# Nanobody edits against a Leptotrichia DUF2513 domain-containing protein

Target sequence: MRLNPDLIRDILLKAELESYSILGSGDSWFDDDEKNYQKPKELSNYSDKEIEYHVKHLKEIDLLITKADYGKLIDILDLTVKGHNFVSNIKNDENWNKIKEISDNIGSSSVETLIKISDKLISELIDNQFIQHQ

Starting nanobody, numbered sequentially along the chain: QVQLVESGGGLVQAGGSLRLSCAASGFTSSFRSAHWYRQAPGKEREWVAAISSSGDSTHYADSVKGRFTISRDNAKNTVYLQMNSLKPEDTAVYYCNVDLLLGGGRFVDYWGQGTQVTVSS

Modelled complex:
Amino acid sequence: MRLNPDLIRDILLKAELESYSILGSGDSWFDDDEKNYQKPKELSNYSDKEIEYHVKHLKEIDLLITKADYGKLIDILDLTVKGHNFVSNIKNDENWNKIKEISDNIGSSSVETLIKISDKLISELIDNQFIQHQ
Amino acid sequence: QVQLVESGGGLVQAGGSLRLSCAASGFTSSFRSAHWYRQAPGKEREWVAAISSSGDSTHYADSVKGRFTISRDNAKNTVYLQMNSLKPEDTAVYYCNVDLLLGGGRFVDYWGQGTQVTVSS
């Protein structure tokens, strides 16, 4: 499945604010809890399959803290330190649009590439602040 | 304020039994599935058992299947772990974990303080 940068951002921004669940494709352990599942409204425009794919990827690269996977529900508890650092770089819409534009121009939209671009963009913004005050 | 208090731990000889309780207070709404975890010295916290919100579905780690039984009394907001045929390898601090549903896919994750279980040879 192709990575969607905007979905990556939406998952991480919500994880900064609160713990939440998504519906995965695992075995059904808690039929009553899974029947009562409500998709977060911030993610309502994405399919459950697409959300699960991105969450698993973000967990694998150490941006999310999750509970152990038991049944179909995947519980996102919080961001890792690495996840917080990345989120801080991408909260601003103008910066986010620049990061996506650079990623598109390079022809790579891997999460690792988005992180590298975000770090470099923030570093250059910091440098410009010091140059202006010289 | 929401509080979880584990009790029922102690020292027991191998082959013995203990019953742990996790009493939840300060809840005005229902909580989702409940879990027991344990952590031995120098090891990562590991999952032990889970029970659905209704109590109708239970699951266990392979290391405790057939020996441990999770149950709940929703009228008392209490989760139990009956531990039989205890082994020295079961020695750990046992924690209960529950989630308070906030709606819209959101929850708050609560942990108890833990109760020590020590199984001697």

All structures and binding outcomes here are predictions, with no experimental measurements behind them.

## The CDR3 loop

Gly104 to Tyr with Asp109 to Ser in the binder: the predicted call is better than the starting design. Tyr104 trades glycine's backbone hydrogen bond to target Gln38 for packing against target Lys41. Ser109 gives up a salt bridge to target Lys67 and contact with target Leu77, and only grazes the lysine. The new ring may outweigh these losses, but neither edit is tested alone. This mutant becomes the template, the design on which further edits are made.

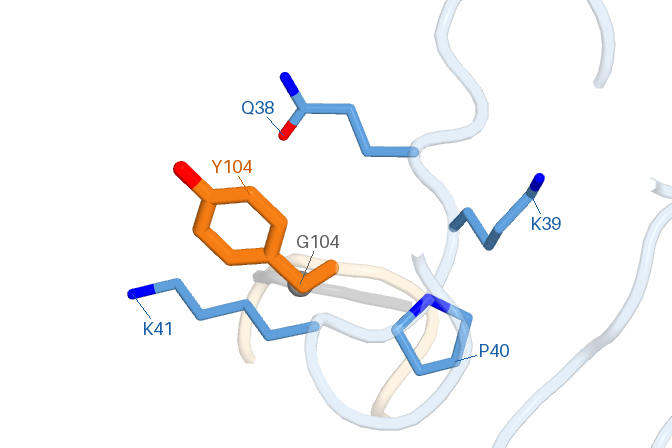
Gly104 to Tyr beside target Gln38 and Lys41, with the old residue gray, the new one orange and target residues blue. Only one of the repeated predictions is pictured each time, with dashes for its possible hydrogen bonds; the discussion ignores those that don't recur across predictions.

## The CDR1 and CDR2 loops

The binder is altered by Ser30 to Asn, Ser33 to Trp and His35 to Asp. Its predicted grip on the target tightens. Trp33 keeps serine's contacts with target Phe30 and Asp33 and also reaches target Tyr70 and Leu73, plausibly burying more hydrophobic surface. Where His35 rested against target Tyr70, Asp35 hydrogen-bonds to it and pairs with the charge of target Lys67. Position 30 has no lasting contact before or after. All three edits enter the template.

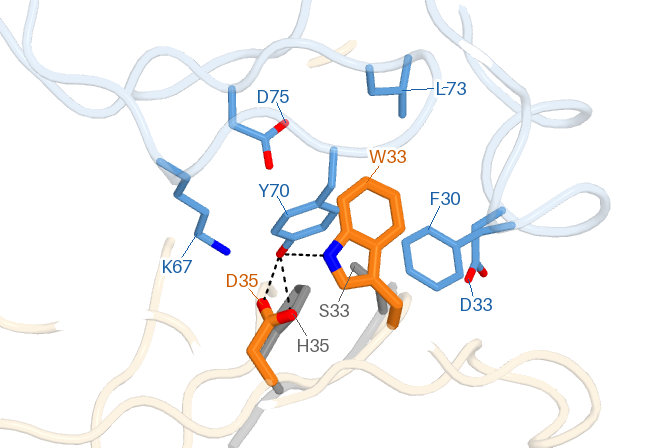
Ser33 to Trp and His35 to Asp among target Phe30, Asp33, Lys67, Tyr70 and Leu73.

Note on Ser53 to Arg: predicted binding goes up. Serine's hydrogen bonds to target Asp33 give way to a salt bridge, suggesting that a positive charge suits this acidic stretch. Elsewhere, binder Tyr37 gains contacts with target Lys67 and Ala68, while binder Trp33 loses two hydrogen bonds. Arg53 joins the template.

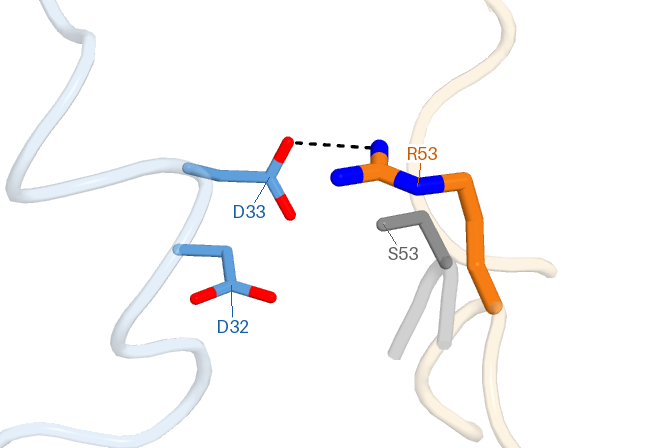
Ser53 to Arg beside target Asp32 and Asp33.

## CDR3 along the target's strands, with CDR1 and CDR2

Set against the template, the Phe107 to Trp mutant is predicted to underperform by a wide margin. Both rings lie against target Ser19, Tyr20, Lys67, Asp75 and Leu77. Tryptophan adds a hydrogen bond to target Ser21 but loses the backbone pairing with target Ser19, so its bulk may push the loop out of register. The template keeps Phe107.

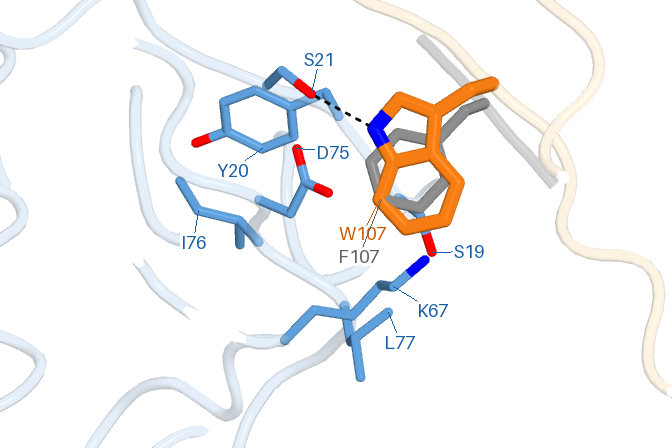
Phe107 to Trp among target Ser19, Tyr20, Ser21, Lys67, Asp75 and Leu77.

Together, Tyr104 to Phe, Arg106 to Val and Ser109 to Asn weaken predicted binding. Phe104 preserves the template's packing against target Gln38 and Lys41, and Asn109 settles against target Leu77. Val106 still touches target Glu18 but cannot form arginine's salt bridge with it. That is a plausible cost, though this mutant does not isolate it. None of the edits is kept.

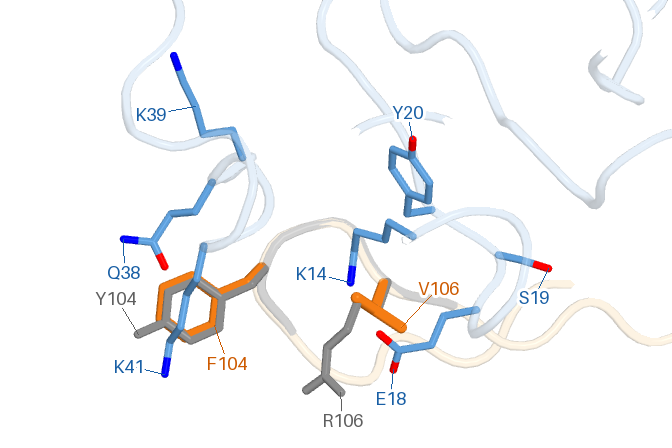
Arg106 to Val and Tyr104 to Phe near target Lys14, Glu18, Gln38 and Lys41.

Asp35 to His, Arg53 to Lys and Tyr104 to Gly: the computed call is far worse. His35 holds on to target Tyr70 but lacks the salt bridge to target Lys67. Lys53, though still positive, no longer engages target Asp33. Gly104 regains its backbone bond to target Gln38 at the expense of the ring's packing. The three losses may add up, and the template stands.

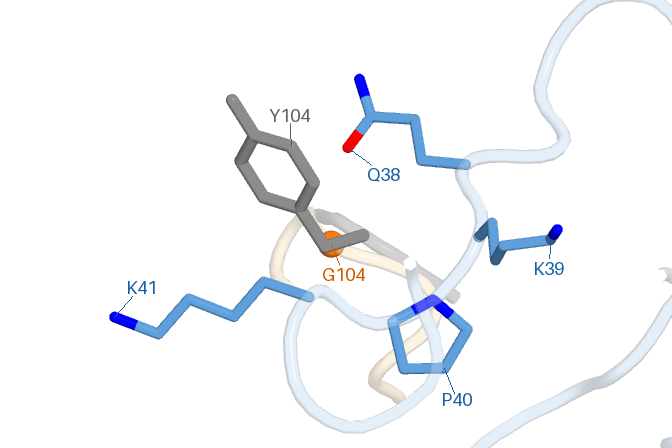
Tyr104 to Gly beside target Gln38, Lys39, Pro40 and Lys41.

The binder is altered by Tyr104 to Gly and Phe107 to Ile. Its modelled grip loosens greatly. Position 104 again loses its packing against target Gln38 and Lys41. Ile107 retains the backbone bond to target Ser19 but falls short of target Lys67 and Leu77. Removing both rings probably leaves CDR3 covering too little surface, and the mutant is dropped.

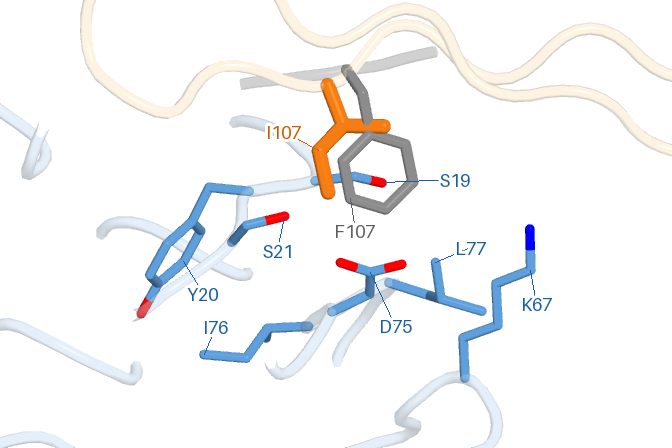
Phe107 to Ile among target Ser19, Tyr20, Lys67, Asp75 and Leu77.

Note on Phe107 to Leu with Ser109 to Leu: predicted binding goes down sharply. Like isoleucine, Leu107 keeps the backbone pairing but misses target Lys67 and Leu77. Leu109 leans on target Leu77, which serine only brushed, yet this apparently cannot replace the ring. Binder Trp33 also loses contact with target Asp33 and Leu73. Neither edit is kept.

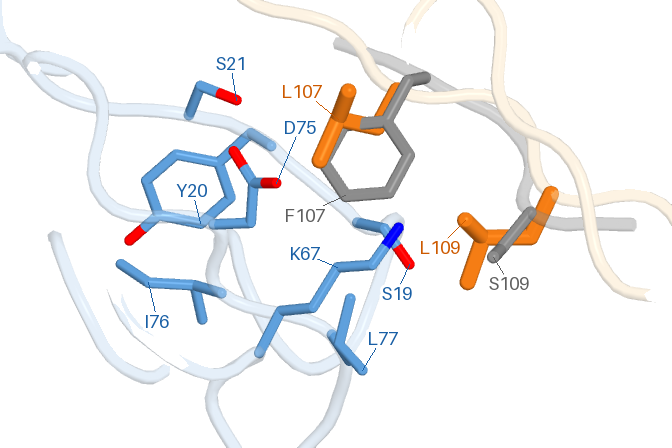
Phe107 to Leu and Ser109 to Leu near target Tyr20, Lys67 and Leu77.

Against the template, the mutant carrying Trp33 to Ser and Arg106 to Gly is predicted to underperform. Ser33 touches target Phe30 and hydrogen-bonds to target Asp33, but is too short for target Tyr70 and Leu73. Gly106 forfeits the salt bridge to target Glu18. Either loss could account for the decline, and the template is unchanged.

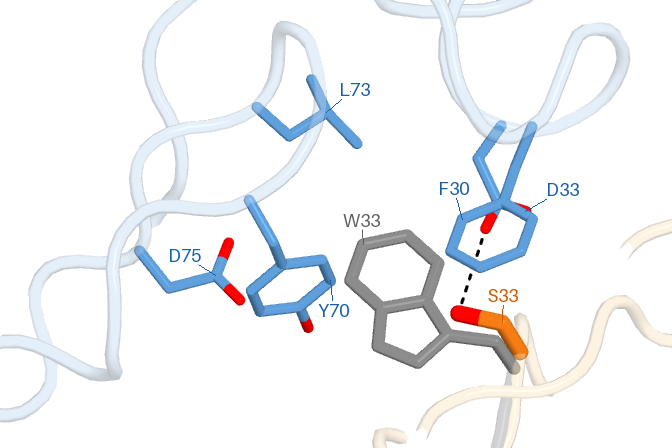
Trp33 to Ser among target Phe30, Asp33, Tyr70 and Leu73.

Phe107 to Leu alone weakens predicted binding. The backbone bond to target Ser19 survives while the contacts with target Lys67 and Leu77 disappear, which suggests that the ring's reach matters in itself. The drop is milder than when Leu109 was also present, so that edit probably added a cost. Phe107 stays.

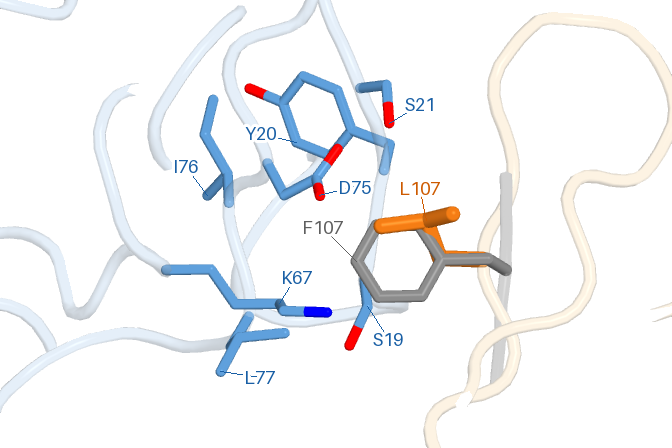
Phe107 to Leu among target Ser19, Tyr20, Lys67, Asp75 and Leu77.

## The CDR3 backbone and the surface around target Phe30 and Tyr70

His59 to Leu with Gly105 to Met: the predicted call is far worse. Position 59 leaves target Trp29 and Phe30 for target Tyr70. Met105 touches target Ser21 and Tyr37 but loses glycine's hydrogen bonds to the backbone of target Ser21 and Gln38. A side chain here may hold the two main chains apart, although Leu59 could share the blame. Both edits are dropped.

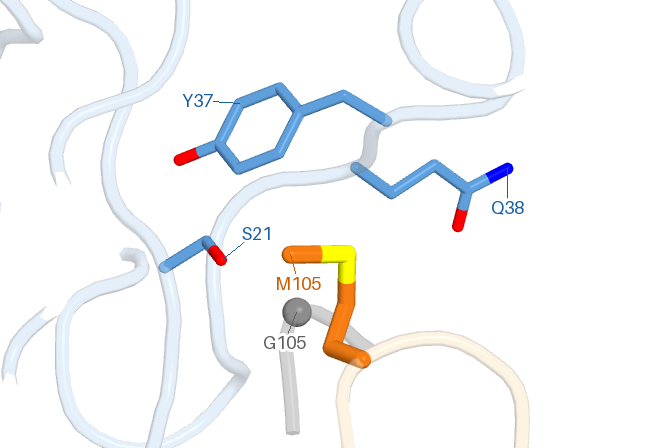
Gly105 to Met beside target Ser21, Tyr37 and Gln38.

The binder is altered by Ala50 to Ile, Ser52 to Phe and Gly105 to Leu. Its predicted grip is much looser. No reliable arrangement of the complex emerges, so the new contacts are unknown. In the template, which is retained, Ala50 meets target Tyr70, Ser52 meets target Phe30 and Gly105 pairs with the target's backbone. Enlarging all three may crowd the interface.

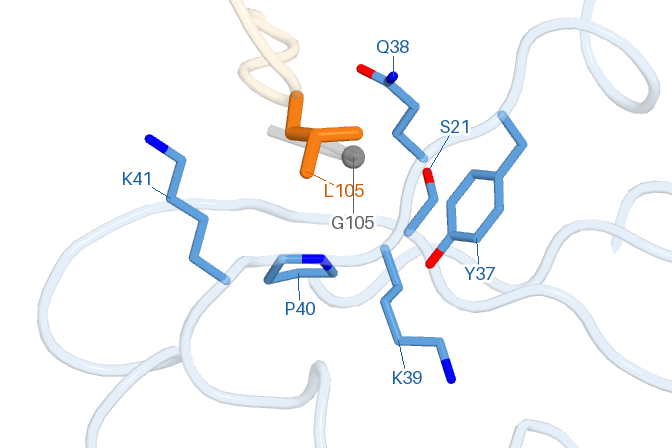
Gly105 to Leu, overlaid on the template's pose, near target Ser21, Tyr37 and Gln38.

Note on Trp33 to Ser with Leu102 to Gly: computed binding goes down. Ser33 again gives up target Tyr70 and Leu73, while position 102 has no stable target contact in either form. This points toward the lost tryptophan, though glycine might also make CDR3 floppier. The template stands.

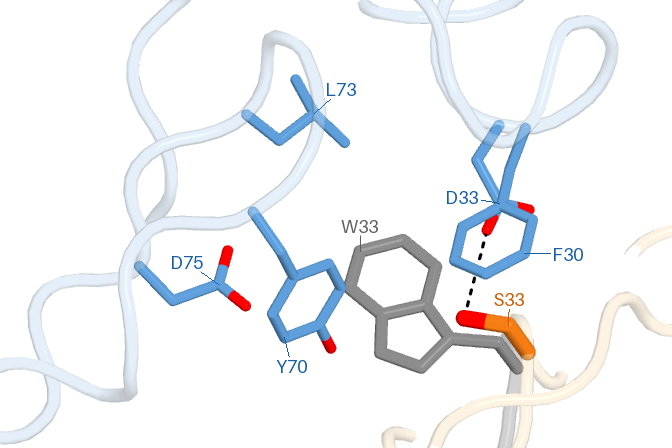
Trp33 to Ser beside target Phe30, Asp33, Tyr70 and Leu73.

Compared with the template, the Phe107 to Glu mutant is expected to underperform severely. It cannot be placed on the target with confidence, so any explanation is tentative. Glutamate removes the ring that covered target Tyr20 and Leu77 and would bring a negative charge close to target Asp75. The edit is not kept.

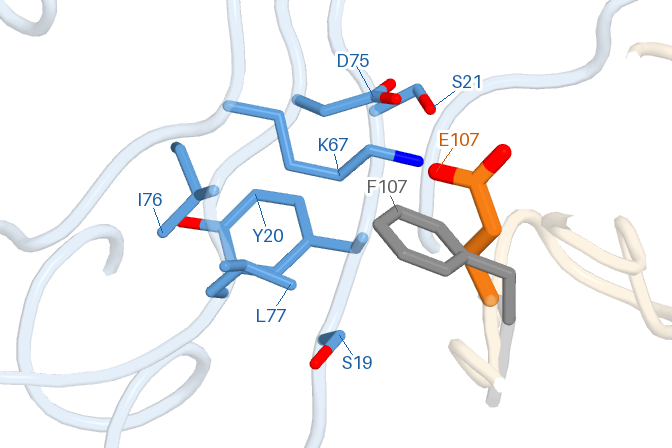
Phe107 to Glu, overlaid on the template's pose, among target Tyr20, Lys67, Asp75 and Leu77.

Asp35 to Ala with Gly105 to Thr greatly weakens predicted binding, and the binding geometry is again uncertain. Alanine cannot reproduce aspartate's bonds to target Lys67 and Tyr70, and branched threonine may obstruct the backbone pairing with target Ser21 and Gln38. The two effects cannot be separated, and neither edit is kept.

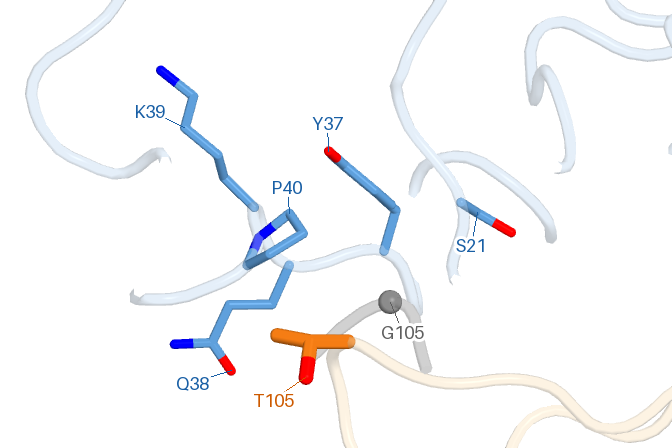
Gly105 to Thr near target Ser21, Tyr37 and Gln38.

## The whole interface

The best design carries Ser30 to Asn, Ser33 to Trp, His35 to Asp, Ser53 to Arg, Gly104 to Tyr and Asp109 to Ser. It is predicted to bind far better than the starting nanobody, with a confidently modelled interface.

Final sequence: QVQLVESGGGLVQAGGSLRLSCAASGFTSNFRWADWYRQAPGKEREWVAAISRSGDSTHYADSVKGRFTISRDNAKNTVYLQMNSLKPEDTAVYYCNVDLLLGYGRFVSYWGQGTQVTVSS

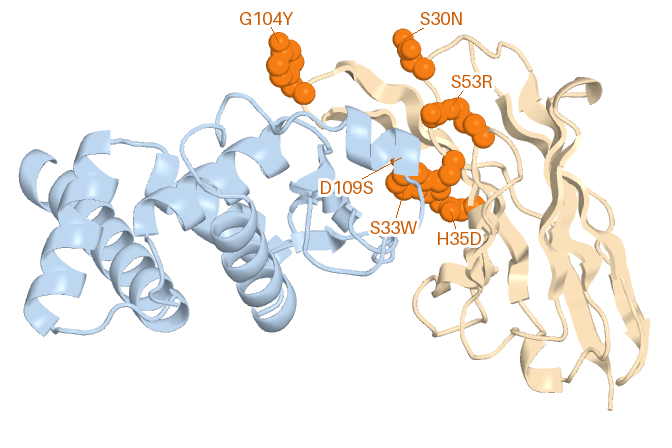
The final complex, with the target pale blue, the binder pale orange and side chains that differ from the start as orange spheres.

The predictions favor a CDR3 that pairs its backbone with target Ser19, Ser21 and Gln38 through binder Gly105 and Phe107. Phenylalanine appears large enough to reach target Lys67 and Leu77 without disturbing that pairing. They also favor arginine at binder position 53, facing target Asp33.

Support for the other binder positions, Gly105 included, comes from combined edits. It points to a large aromatic at 33 over target Phe30, Tyr70 and Leu73, an acid at 35 for target Lys67, a ring at 104 against target Lys41, and arginine at 106 for target Glu18. The predictions advise against a larger, aliphatic or acidic residue at 107, against adding a side chain at 105, and against giving up the salt bridges at 35, 53 and 106.